Designing a minibinder against an actinomycete ABM domain

A protein surface that mixes nonpolar side chains with charges poses a problem of balance. A binder gains by shielding nonpolar groups from water, but pays for any charge that it covers without supplying a partner. The target here, an ABM domain-containing protein from Actinomycetes, presented such a surface, built from helices, strands and loops.

The target sequence was: MTSAGSNEGGTVLELVVFRAKEGVTRERLLGTVDAVSEWARAQPGFVSRDLTYDAAGDRWVEMIWWTSTADAEASVKAAETSDLCAPMFALIDPESMLFLHGVPQIERVVA

The starting design, a helical minibinder of 87 residues, was: DEALEEAKEGLEEFKEEFEENPSREVSEEIVKKLFRFLKKYKDNKEILEEIEKAMEELKELMEAQGFPEYIFYFYVLKDYYKEIIEN

The two are predicted to dock like this:
Amino acid sequence: MTSAGSNEGGTVLELVVFRAKEGVTRERLLGTVDAVSEWARAQPGFVSRDLTYDAAGDRWVEMIWWTSTADAEASVKAAETSDLCAPMFALIDPESMLFLHGVPQIERVVA
Amino acid sequence: DEALEEAKEGLEEFKEEFEENPSREVSEEIVKKLFRFLKKYKDNKEILEEIEKAMEELKELMEAQGFPEYIFYFYVLKDYYKEIIEN
Repeated sequence: MTSAGSNEGGTVLELVVFRAKEGVTRERLLGTVDAVSEWARAQPGFVSRDLTYDAAGDRWVEMIWWTSTADAEASVKAAETSDLCAPMFALIDPESMLFLHGVPQIERVVA
Repeated sequence: DEALEEAKEGLEEFKEEFEENPSREVSEEIVKKLFRFLKKYKDNKEILEEIEKAMEELKELMEAQGFPEYIFYFYVLKDYYKEIIEN
């Protein structure tokens, strides 16, 4: 039985929606991405990370999957002191951000 | 100073609101109110110092309740505070 496979390890979604601060280019924000990914891969329970850009709204959507709520919550605390995350977080417009953890309510639907 | 006393009363109300209903919804509203206070009083160093004290107290209160997603909000909030006092 493979029900405990890698796909089923992502049980909590971390969603962050934000605009960058005024004057921050897409290139500058994208320049911070690799450091955050490096940090994330080292965190207990990390499954995957996606970062997308909504050009119509000039905003970013980050999605990170964690194996558990406890791991997701621990990662937030760890990020607070991370030199790898700090450059990206400094570019976020504080009034624009939405941060939440979501627990799936259905099985993932695939093609 | 009238503005200082109004700000301190407002900050105390944020703490009371959380203590009466320690929930994620209240936490998110309080963090947004703190951002608005930082913007409103950005030119008043004395009030900014009171806001910073309240931010640390509220972060500790929210951390004790186990709603760690608010820690991310406080990290960004503290970074914004540093920008204000350095400019």

All structures, and every rise or fall in binding, came from computation and were not checked by experiment.

The starting binder met the target mainly through helix 4, with additional contacts from helices 2 and 3. Each mutant was made from the running best and compared with it. Substitutions always refer to the binder.

1. R24K+E63R ranked lower than the starting design. Binder E63, in helix 3, had formed a salt bridge with target K77, whereas R24, in helix 2, had no steady contact. The mutant could not be placed on the target with confidence. Setting arginine opposite lysine probably turned attraction into repulsion, although a contribution from R24K could not be excluded. The starting design was kept.

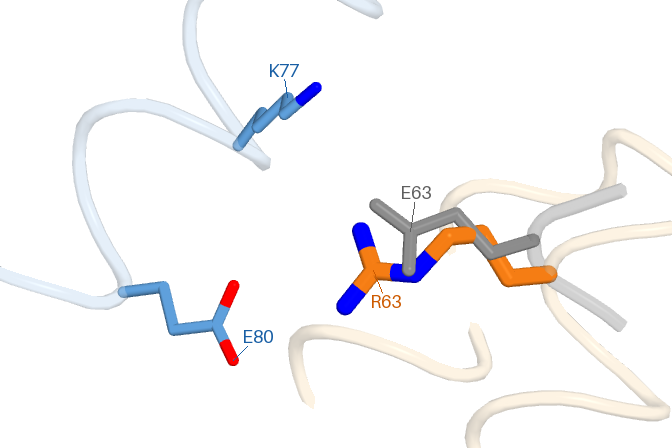
E63R is shown with target K77 and E80, with the old side chain in gray, the new one in orange and the target residues in blue. Each close-up shows one of several predicted models, with close polar atoms joined by dashes; the description keeps to bonds found in a majority of the models.

2. K59N+Y73W also had a negative predicted effect. Binder K59, in helix 3, had paired with target E80. Binder Y73, in helix 4, had rested against target M97 and F99 and hydrogen-bonded to the F99 backbone. No reliable pose emerged for the mutant. Asparagine lacks the charge of lysine and tryptophan lacks the hydroxyl of tyrosine, so either change might have cost a polar interaction. Neither was retained.

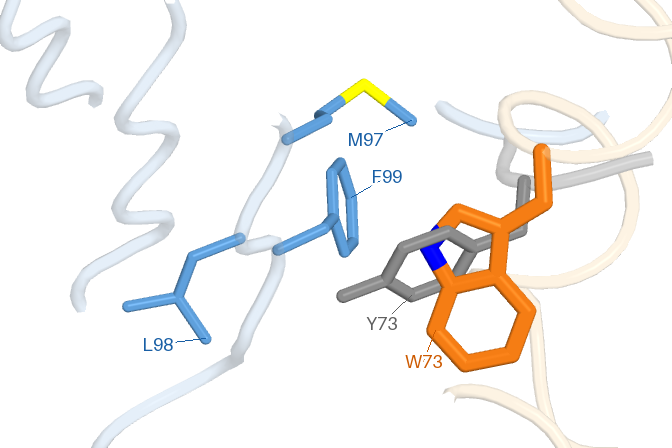
Y73W is shown with target M97, L98 and F99.

3. K78L+D79F raised the predicted affinity and became the running best. Both positions lay in helix 4, but 78 had no steady target contact before or after. Binder D79 had lain against target A90, while the new phenylalanine packed on target A86 and F89, and binder Y75 gave up its own contact with F89. An aromatic ring plausibly suited this nonpolar patch better than a carboxylate, which is costly to remove from water. Leucine at 78 might also have helped by stabilizing the helix.

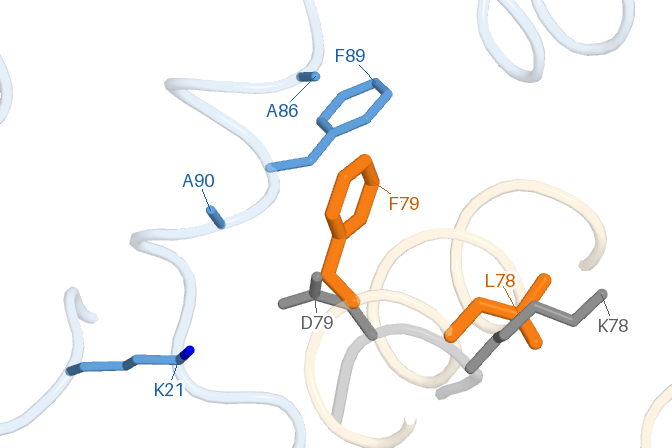
D79F and K78L are shown with target K21, A86, F89 and A90.

4. For K39L+F79K, the predicted affinity was far lower. Binder K39, in helix 2, had formed a salt bridge with target E95, and F79 had covered target A86 and F89. The mutant's position on the target was uncertain, but it had exchanged a paired charge for a nonpolar group at one site and done the reverse on a nonpolar patch at the other. Both mismatches were plausible causes, and mutant 3 remained the running best.

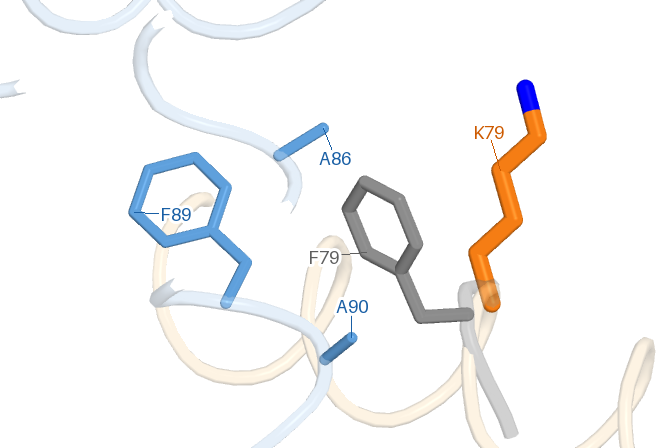
F79K is shown with target A86, F89 and A90, with the mutant laid onto the earlier design's pose.

5. F35K+E69W ranked far lower and was discarded. Binder F35, in helix 2, had packed against target P94 and E95. Binder E69, in helix 4, had touched target F99 while lying near the like charge of target E73. No dependable model of the new complex was obtained. Lysine may have been a poor replacement for a ring lying against proline, or tryptophan may have been too bulky. Any relief of charge repulsion was evidently insufficient.

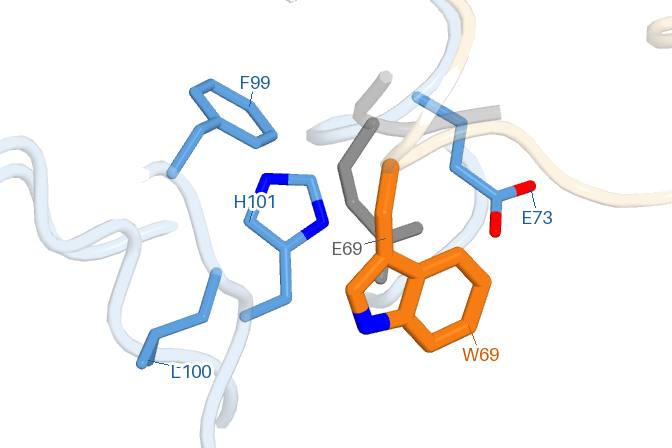
E69W is shown with target E73, F99, L100 and H101.

6. The predicted effect of E28L+E69F was negative. Binder E28, in helix 2, had only grazed target L98, and leucine made no steady contact. Phenylalanine at 69 kept the contact with target F99 and removed the charge near target E73, while binder Y75 lost its packing on target V76. These contacts did not clearly explain the decline, since the ring found no new partner but also removed a repulsion. Both glutamates stayed.

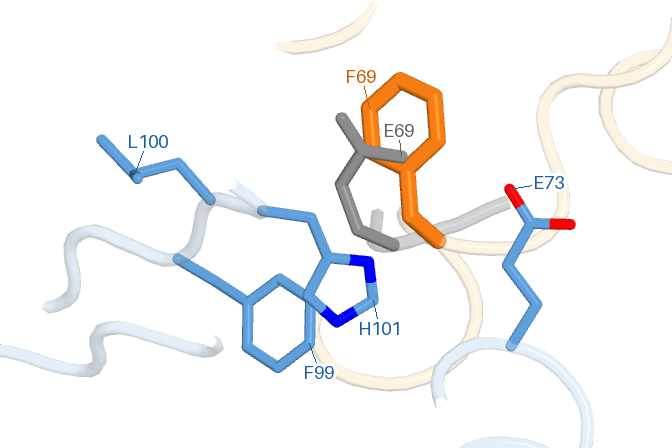
E69F is shown with target E73, F99, L100 and H101.

7. F72V+Y73D lowered the predicted affinity sharply. In the middle of the interface, binder F72 had fitted among target V16, F89, M97 and F99. Its neighbor Y73 had covered target M97, L98 and F99 and bonded to the F99 backbone. The mutant had no trustworthy pose. Valine was probably too small to fill the phenylalanine's place, and aspartate would have brought a charge to a nonpolar surface. Their separate costs were unknown, and both aromatic residues were kept.

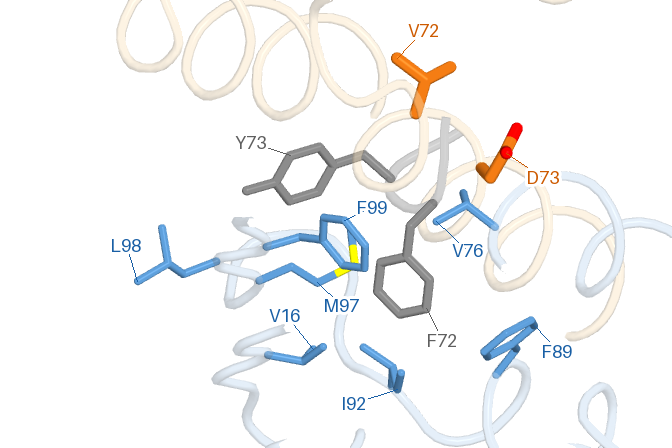
F72V and Y73D are shown with target V16, V76, F89, I92, M97, L98 and F99, with the mutant laid onto the earlier design's pose.

8. P68S+E83I had a strongly negative predicted effect. These substitutions lay toward opposite ends of helix 4, where binder P68 had packed on target E73 and binder E83 had formed a salt bridge with target K21. The mutant could not be positioned reliably. Serine offered little nonpolar surface for packing, and isoleucine offered no complement to a lysine's charge, so both ends may have been weakened. Mutant 3 remained the running best.

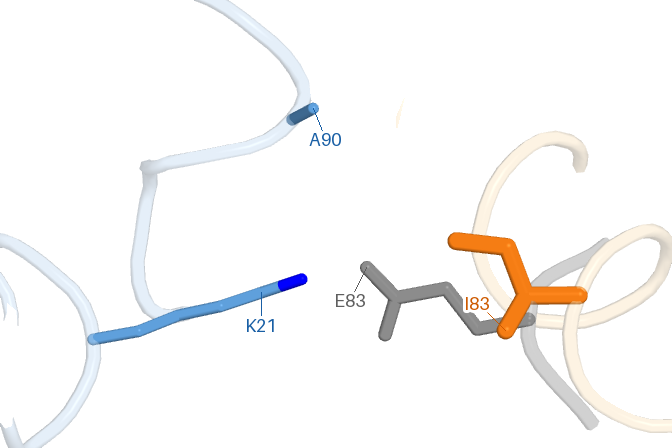
E83I is shown with target K21 and A90, with the mutant laid onto the earlier design's pose.

9. With F35L+E83Q, the design ranked lower. Leucine preserved the contacts of binder F35 with target P94 and E95. Glutamine at 83 merely brushed target K21 and A90, so the salt bridge was gone, and binder Y75 also lost a hydrogen bond to target E80. The smaller packing surface at 35 or the missing charge at 83 could have been responsible. The pair was not carried forward.

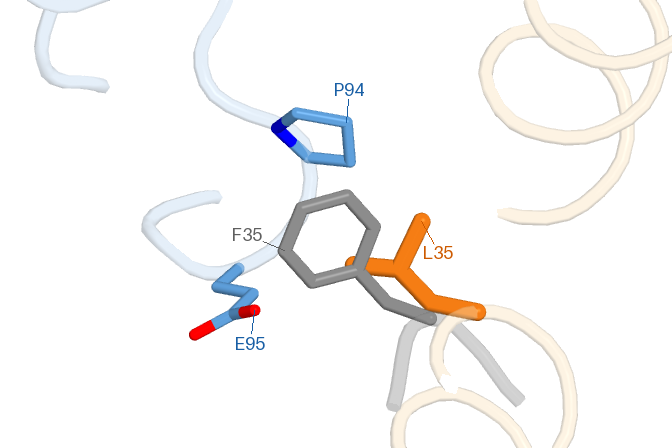
F35L is shown with target P94 and E95.

10. R24M+E63L gave a lower predicted affinity and was set aside. Binder R24 had made only a glancing contact with target L98, and E63 had paired with target K77. Neither replacement engaged the target steadily, although binder F72 gained packing on target V76. Together with mutant 1, this suggested a preference for an acid opposite K77. Both mutants also changed R24, however, so the two positions were never separated.

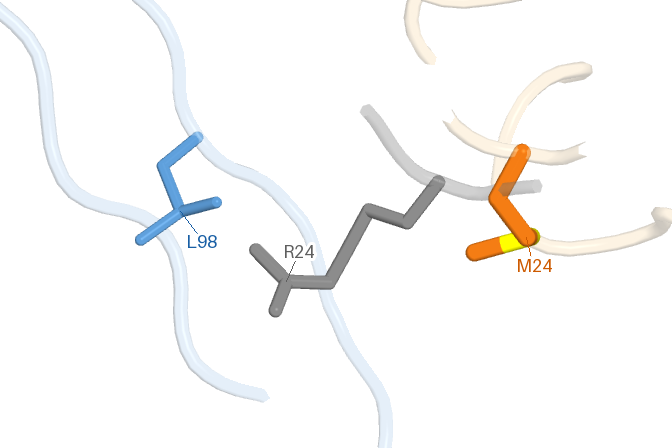
R24M is shown with target L98.

11. K39R+Y75E ranked below the running best. Arginine at 39 maintained the salt bridge with target E95. Binder Y75, in helix 4, had packed on target V76 and E80 and hydrogen-bonded to E80. Glutamate kept the packing, but replaced the hydrogen bond with a close approach of two negative charges. That repulsion was the likelier cause of the decline, and neither substitution was adopted.

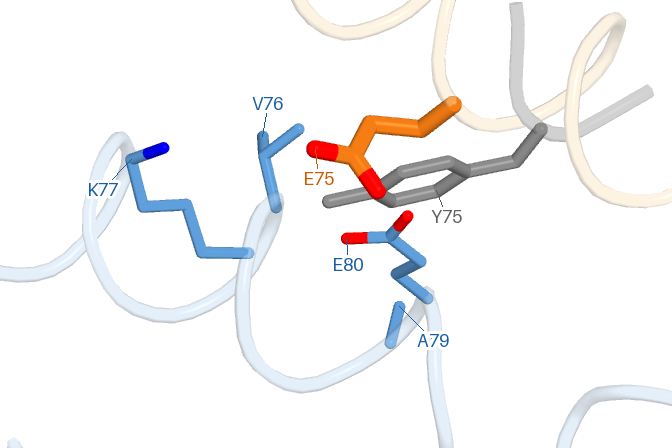
Y75E is shown with target V76, K77, A79 and E80.

12. The predicted effect of E19K+P68I was positive, and this mutant became the running best. Binder position 19, in helix 1, had no steady target contact with either side chain. At 68, proline had touched target E73, whereas isoleucine reached target V76 as well. The added nonpolar packing offered a reasonable explanation, consistent with the lower rank of the serine-containing mutant 8. An indirect effect of the charge reversal at 19 remained possible.

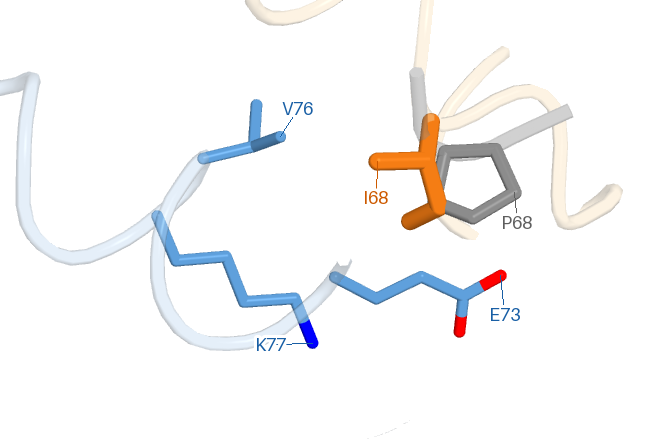
P68I is shown with target E73, V76 and K77.

13. Y75I+E83D ranked higher still and became the running best. Binder Y75 had packed on target V76, A79 and E80, with hydrogen bonds to E80 and the V76 backbone. Isoleucine gave up those bonds and packed on target E80 and F89. The shorter acid at 83 barely reached target K21. Neither the hydrogen bonds nor a steady salt bridge to K21 was therefore indispensable. Nonpolar contact with F89 may have outweighed their loss, while aspartate at least kept a negative charge near the lysine.

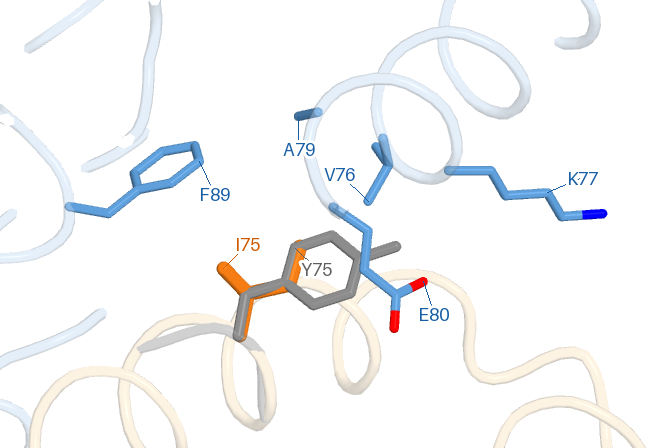
Y75I is shown with target V76, K77, A79, E80 and F89.

14. D1S+Y80W left the predicted affinity essentially unchanged. Binder residue 1, in the terminal loop, made no steady target contact in either form. In helix 4, tryptophan kept the packing of binder Y80 on target P94 and extended to target K21. Binder L77 also reached P94, and binder D83 formed a salt bridge with K21. The additional contacts brought no clear computed benefit, so mutant 13 remained the running best.

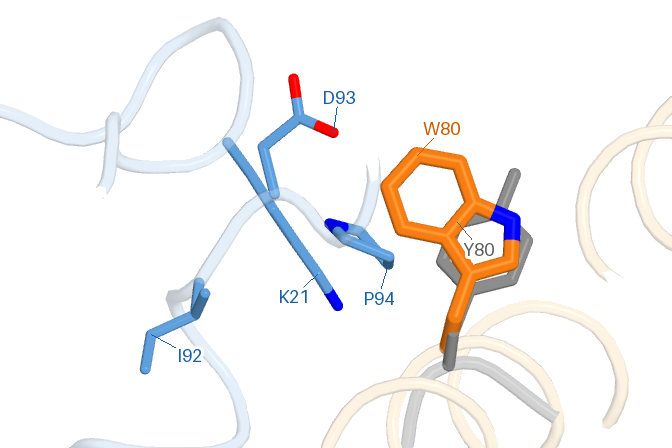
Y80W is shown with target K21, I92, D93 and P94.

15. F79A+Y80W had a lower predicted affinity and was not kept. Tryptophan again contacted target K21 and P94, with the same gains at binder L77 and D83. Alanine at 79 still touched target F89 and A90 but no longer reached A86. Elsewhere, binder I75 gained target A79 and binder Y73 lost target L98. Because Y80W had appeared neutral in mutant 14, the comparison pointed to F79A, whose methyl group presumably covered too little of the nonpolar patch.

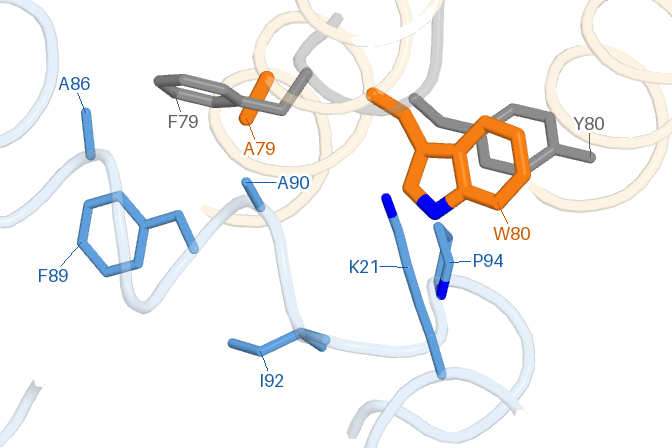
F79A and Y80W are shown with target K21, A86, F89, A90, I92 and P94.

16. V76P+F79M ranked far lower than the running best. Binder V76 had packed against target I92, P94 and M97, but proline retained only P94. Methionine at 79 kept the phenylalanine's contacts with target A86, F89 and A90. Other contacts shifted: binder I68 moved from target V76 to K77, and binder R36 gained a salt bridge with target E95. Proline was the likelier cause, since it lost packing and, lacking a backbone NH, could have distorted helix 4. Methionine was not tested alone, and both substitutions were dropped.

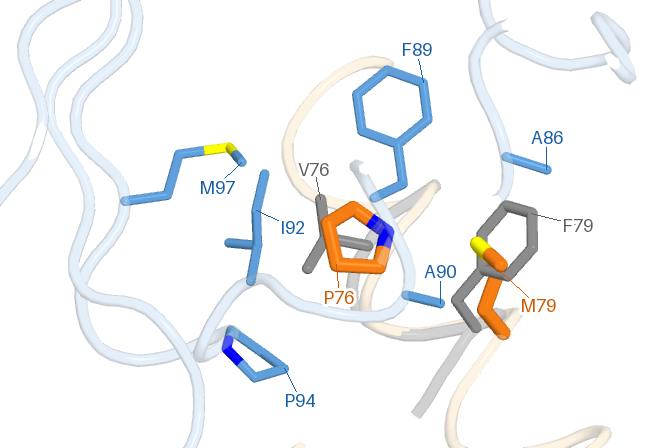
V76P and F79M are shown with target A86, F89, A90, I92, P94 and M97.

The best design overall was mutant 13, which carried E19K+P68I+Y75I+K78L+D79F+E83D and had a confidently modelled interface. Its predicted affinity was far higher than that of the starting design.

Its sequence was: DEALEEAKEGLEEFKEEFKENPSREVSEEIVKKLFRFLKKYKDNKEILEEIEKAMEELKELMEAQGFIEYIFYFIVLLFYYKDIIEN

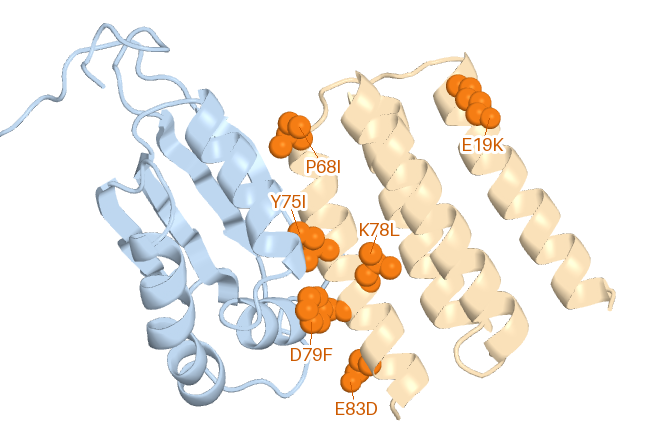
The final complex is shown with the target in pale blue, the binder in pale orange and the side chains that differ from the start as orange spheres.

For this target, the predictions favored a largely nonpolar face on an unbroken helix 4, although paired substitutions left most individual contributions inferred. At its center, binder F72 filled the space among target V16, F89, M97 and F99, binder Y73 combined aromatic packing with a hydrogen bond to the target F99 backbone, and binder V76 met target I92, P94 and M97. Branched nonpolar side chains were favored at binder 68, against target E73 and V76, and at binder 75, against target E80 and F89. A large nonpolar group suited binder 79, over target A86, F89 and A90. Aromatic residues at binder 35 and 80 flanked target P94, with tyrosine and tryptophan apparently equivalent at 80.

Around this core, the favored designs kept complementary charges: binder K59 opposite target E80, binder E63 opposite target K77, and an acid at binder 83 near target K21, even without a steady salt bridge. They also kept K39, which had paired with target E95 in earlier models. The predictions argued against charges on the nonpolar patch, like charges facing target K77 or E80, small residues at binder 72 or 79, and proline in the middle of helix 4, and they gave no support to an aromatic residue at binder 69.